User: How does this 94-residue minibinder sit on UPF0280 protein MTH_727 from Methanobacteriales?

Target: MIPSDVSFNVLESWCGTMERIVIGETRINLRTELRNHGLSGFVLGERMKLMDYIRRNPEFLTSLEPIVVSEGPLIVRMMSRASRKAEVGPMASVAGTISQLSLMHLMGKGSRCSIIDNGGDIALVNNRKITVGLYAGSSSLSGTVGFLLKPGGPRGVCTSSGTVGHSISFGRADSVTVFASEASTADALATSIANSANGPDDISAVENALERADDFREHFRGVMVVVGEHAGTVGRIPRLVMTDRKAVLGDLWDEV

Starting design: HHRKIIKVKDLIQIVFHELYAMLIQEIVDRDFDYVARSKNQELKRVFGQVQASLAEYQDAIAQEASLETLDELHEKLDGLMKEYLRLLKEDKAQ

A model of the two together, with the target as the first chain:
Amino acid sequence: MIPSDVSFNVLESWCGTMERIVIGETRINLRTELRNHGLSGFVLGERMKLMDYIRRNPEFLTSLEPIVVSEGPLIVRMMSRASRKAEVGPMASVAGTISQLSLMHLMGKGSRCSIIDNGGDIALVNNRKITVGLYAGSSSLSGTVGFLLKPGGPRGVCTSSGTVGHSISFGRADSVTVFASEASTADALATSIANSANGPDDISAVENALERADDFREHFRGVMVVVGEHAGTVGRIPRLVMTDRKAVLGDLWDEV
Amino acid sequence: HHRKIIKVKDLIQIVFHELYAMLIQEIVDRDFDYVARSKNQELKRVFGQVQASLAEYQDAIAQEASLETLDELHEKLDGLMKEYLRLLKEDKAQ
């Protein structure tokens, strides 16, 4: 069982030992081959830029609709652009944008294998296969399967299970996972798609979420939606693997 | 536009079969040369049965055979693997 105060969407990695970075409400699990990477100070600086902008433009914090920003710190412009793609408020992309900026920082220092997991919103570059665990709340998928990610350039894997405003009576997703070239975009899309996972039953909720995902096909590689005992996909999903090889082999494990 | 919806339990079973086949292939690859050089004819015979059963199982997975079919092929391969590993252990102990 994964503790509730720690995100372990990345279950296996060799890029480095896992470091936990806590800055206010931002909780990042980091794996990188870099030493003295300065990520904690970098993230603090980015958060300060965002808070300063919000103080001067309070609607940026509260809007549930896109806001166009032509001038401002990079974090704000990235959040604005990502949220516009997904037709959501700019704060919907904050976690993914922080992950993406963190990855850019590490890659700027020469990293070729870094994984930044900000509360389930992952930005990564990897030169070896890694497994990202699927988390879907109380679903039997949680901790059972993961996504096998082949070596590749920078991209995002972001997960959301939210609603817009007040809760809708049923049909809320246990998770929406989006695979995209940018973590900021993936995060905003996951929120937008999760907001559409409504309906009278689990299948309808999945169908509505997948229908919403289709509106955004040009912005993602793949989407996976989990509601109760049903899962749905659009686009290309990384290969799924079981997280426990011992359980898969069963009795054979002791003999190999 | 290409949407797929599946029951969670069925997805887990499909992923199970895919990983099981991959792990058995790794064992077959690991032991190939040892068995090829062994003079133990029973070991070689059962290893051949494992290879044939694995190929059948992999083909069924690739053709998206029913979970009932995959379960049957898994049970067959698992039984052969247990026999193979028993014979392998005995062969190495001599």

Model: Its opening loop forms backbone hydrogen bonds with target A231 and T233. Helix 1 lies across a largely hydrophobic surface including L141, L240, M242 and V248, while helix 3 meets D251 through V256. Residues numbered above 94 are the target's; the rest are the binder's unless stated. All structures and binding effects here are computed predictions, not measurements.

User: The first round makes K4->D, L11->F and F16->L. K4's backbone bonds to T233, L11 touches L240, and F16 touches V248. What happens?

Model: Predicted affinity falls sharply, and the binder has no reliable placement. Phenylalanine may crowd position 11, but the substitutions cannot be separated. The start remains the reference, the best design so far.

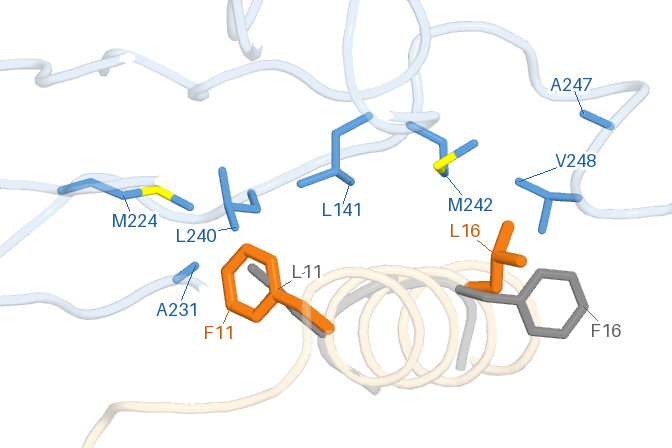
F16->L and L11->F near L240, M242 and V248, with old side chains gray, new ones orange and target residues blue. Each close-up shows one of several predicted models, with close polar atoms joined by dashes; the discussion ignores those that don't recur across predictions.

User: What about F16->L, L19->H and L23->I? All three old residues contact V248; L19 also meets M242, and L23 meets R245 and L249.

Model: This design is predicted to bind much more tightly and becomes the reference. L16 shifts to M242 and I23 keeps leucine's partners. H19 adds V241 and a hydrogen bond to M242's backbone, plausibly contributing to the gain.

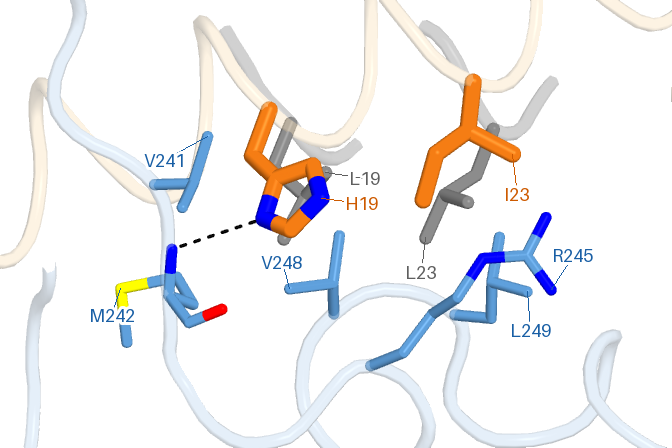
L23->I and L19->H beside V241, M242, R245 and V248.

User: And L11->S, H19->R and I27->R? L11 rests on L141 and L240, H19 bonds to M242, and I27 grazes V256.

Model: They are predicted to weaken binding greatly, so the reference stays. No dependable pose emerges. Serine probably leaves hydrophobic surface uncovered, and R19 could repel R245.

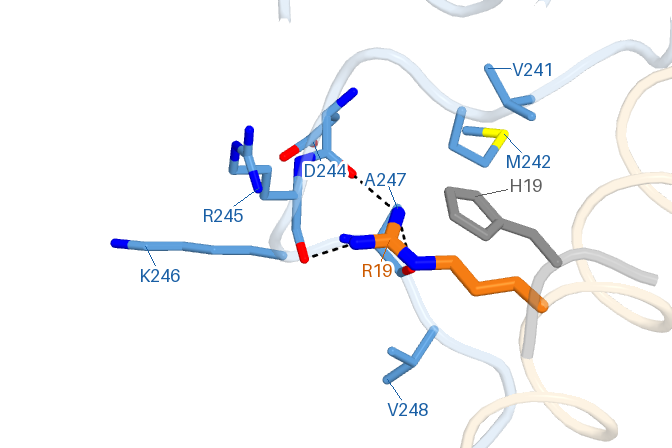
H19->R near V241, M242 and R245.

User: V8 touches L141, E229 and H230, H19 bonds to M242, and Y20 covers V248, L249 and L252. How do V8->T, H19->W and Y20->M fare?

Model: Predicted affinity drops steeply, and they are discarded. T8 gains a hydrogen bond to S140, but W19 loses V241 and the M242 bond, and M20 loses L249. Tryptophan's bulk may displace the helix, since I23 also leaves R245 and V248.

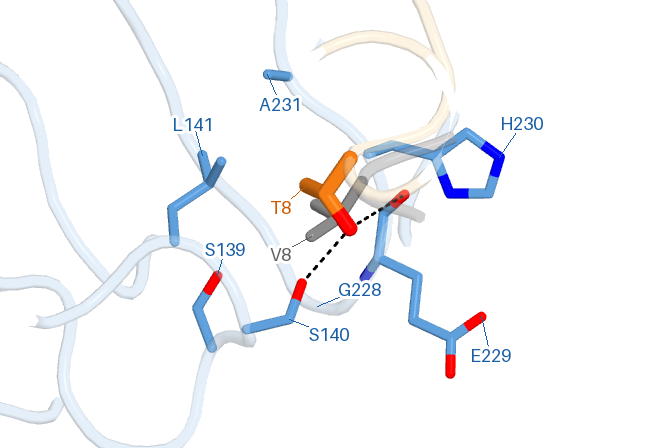
V8->T among S140, L141, E229 and H230.

User: What of I6->T, L16->V and K82->R? I6 touches A231, L16 touches M242, and K82 meets L252 and forms a salt bridge with D251.

Model: Predicted binding is about the same, so the reference holds. T6 retains a backbone bond to A231, V16 still meets M242, and R82 preserves the bridge. Those surviving interactions may offset the small packing losses.

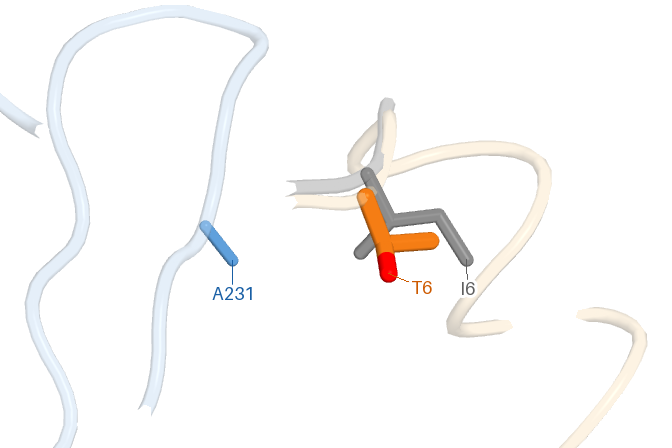
I6->T beside A231.

User: L16 contacts M242. What does L16->F do alone?

Model: It is predicted to strengthen binding and is carried forward. The restored ring spans both M242 and V248, probably filling this hydrophobic patch better. The earlier gain therefore likely came despite F16->L.

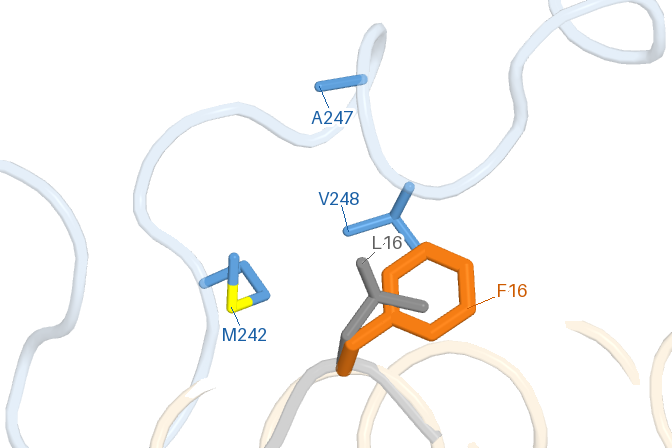
L16->F near M242 and V248.

User: How about V8->F, M81->P and K82->V? V8 sits against L141, E229 and H230, M81 against L252, and K82 pairs with D251.

Model: The design is predicted to bind more weakly and is set aside. F8 reaches L134 and A136 but loses H230, and V82 gives up the salt bridge. P81 still touches L252, though proline may distort helix 3.

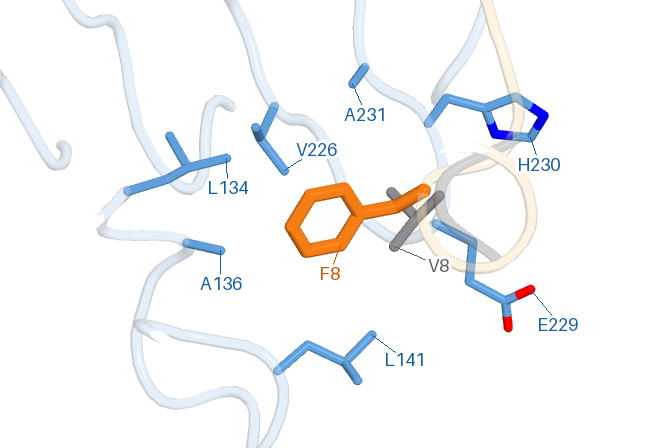
V8->F among L134, A136, L141 and E229.

User: I5 lies against V206, E207, L210 and H230. What does I5->K do?

Model: Predicted affinity barely moves, and I5 stays. Lysine loses H230 but keeps the others and forms a salt bridge with E207, apparently an even trade.

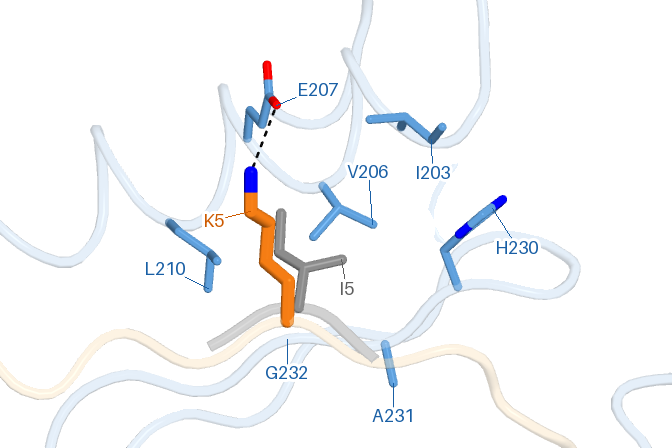
I5->K beside V206, E207, L210 and H230.

User: Now take H19->Y, I23->L and D78->H. H19 contacts V241, M242 and V248, I23 contacts R245, V248 and L249, and D78 touches L252.

Model: Predicted affinity rises, making this the reference. Y19 and L23 keep those partners, although the bond to M242's backbone disappears. H78 hydrogen-bonds to D251, and K89 gains a salt bridge with E255. Removing a negative charge near D251 may help, but no substitution is isolated.

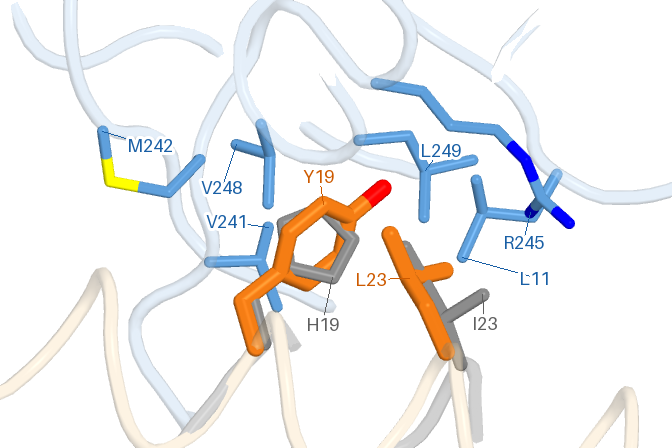
H19->Y and I23->L near V241, M242, V248 and L249.

User: And I6->L, L23->E and I24->F? I6 touches A231, L23 meets R245, V248 and L249, and I24 skims L249 and L252.

Model: The model predicts far weaker binding, so none is kept. L6 retains the A231 backbone bond and F24 contacts L252. E23 pairs with R245 but abandons V248 and L249, while E26 loses its own R245 bridge. The new charge pair probably cannot repay that.

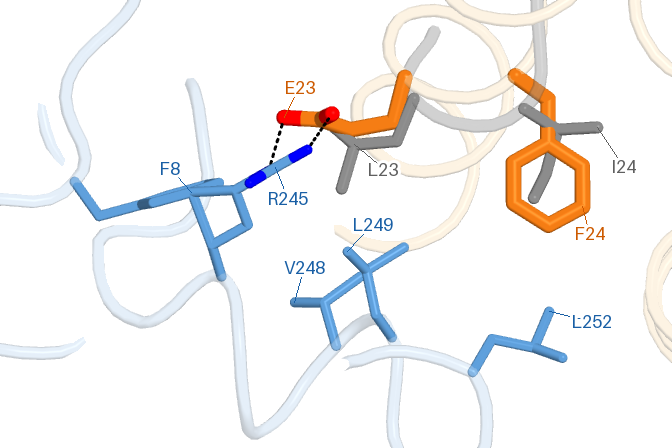
L23->E and I24->F near R245, V248, L249 and L252.

User: Y20 covers V248 and L252, L85 meets L252 and E255, and K89 pairs with E255. What follows from Y20->Q, L85->Y and K89->E?

Model: Predicted affinity falls a long way, leaving the reference unchanged. Y85 keeps its partners, but Q20 loses L252 and E89 puts negative charge beside E255. Lost packing and repulsion may both contribute.

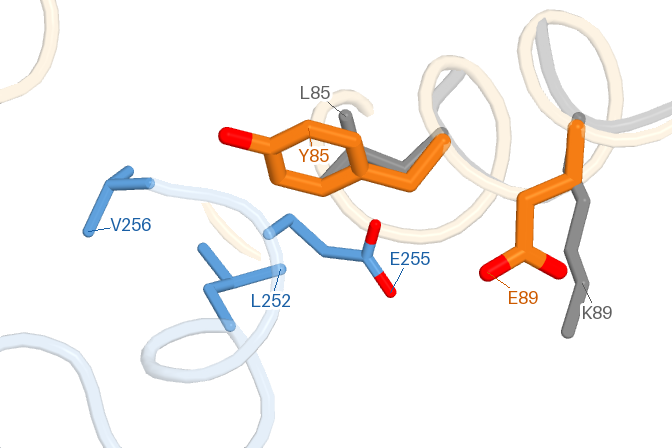
L85->Y and K89->E beside L252 and E255.

User: What about L11->E, E18->Q and E26->A? L11 touches L240, E18 has a backbone hydrogen bond with R239, and E26 pairs with R245.

Model: These are predicted to weaken binding severely and are dropped. E11 still meets L240, but a charge probably suits that nonpolar spot poorly. Q18 only brushes R239, and A26 has no stable contact.

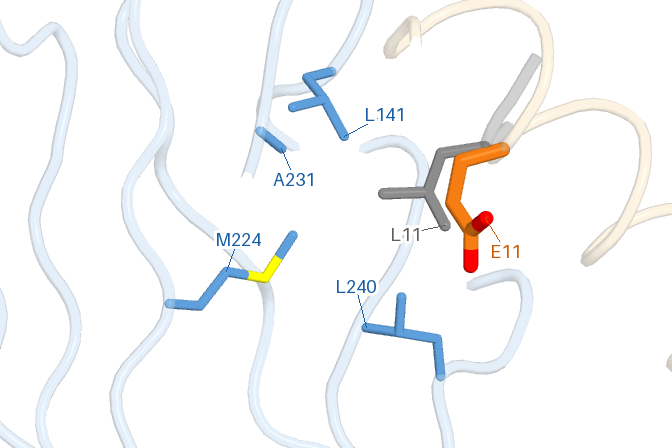
L11->E among L141, M224, A231 and L240.

User: How do Y20->F, L23->D and K82->N compare? Y20 contacts V248 and L252, L23 spans R245, V248 and L249, and K82 pairs with D251.

Model: The result is predicted to bind far more weakly, so the reference stands. F20 adds L249, but D23 loses V248 while pairing with R245, and N82 forfeits the D251 bridge. Again, an acid at 23 seems a poor substitute for hydrophobic packing.

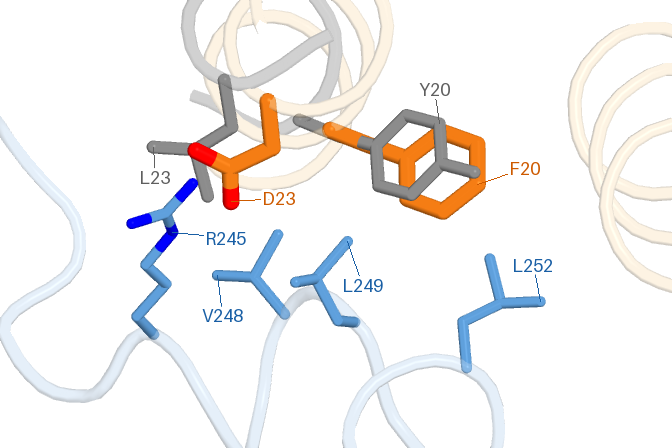
L23->D and Y20->F near R245, V248, L249 and L252.

User: And L11->K, E18->R and R30->W? L11 rests on L240, E18 bonds with R239, and R30 just reaches V256.

Model: Predicted affinity drops heavily, and none is retained. K11 scarcely meets L240, R18 brings positive charge near R239, and W30 only grazes target M1. Poorer packing and repulsion are plausible causes.

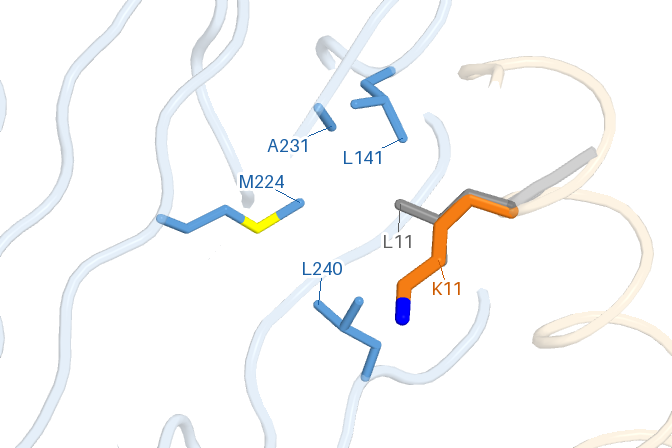
L11->K among L141, M224, A231 and L240.

User: In this reference, I5 touches V206, E207 and H230. What does I5->K do here?

Model: Predicted binding is essentially unchanged, so I5 remains. K5 exchanges V206 and H230 for L210 and a salt bridge with E207, changes that appear to cancel.

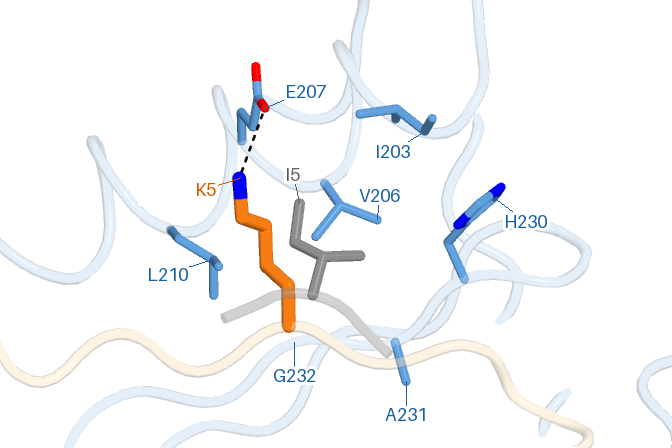
I5->K near V206, E207, L210 and H230.

User: Which design is best overall, and what does this target want?

Model: The round nine design, which is predicted to bind much more tightly than the start and differs from it only by L19->Y and D78->H.

Final design: HHRKIIKVKDLIQIVFHEYYAMLIQEIVDRDFDYVARSKNQELKRVFGQVQASLAEYQDAIAQEASLETLDELHEKLHGLMKEYLRLLKEDKAQ

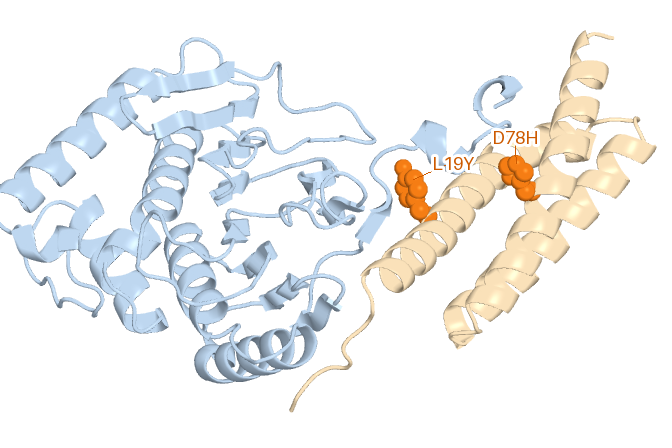
The whole final complex, target pale blue and binder pale orange, with side chains that differ from the start as orange spheres.

The predictions favor backbone bonds from I6 and V8 to target A231 and E229, followed by a hydrophobic helix face: L11, I12 and V15 over the L141 and L240 region, and F16, Y20 and L23 around V248. Phenylalanine beats leucine at 16, the only gain traced to one substitution. Histidine or tyrosine appears to suit 19, and position 5 accepts isoleucine or lysine.

Around that core, they favor complementary polar partners: E18 by R239, E26 by R245, H78 and K82 by D251, and K89 by E255. They argue against replacing L11, acids at 23, arginine or tryptophan at 19, proline in helix 3, and like charges facing R239 or E255, although each warning rests on substitutions made in combination.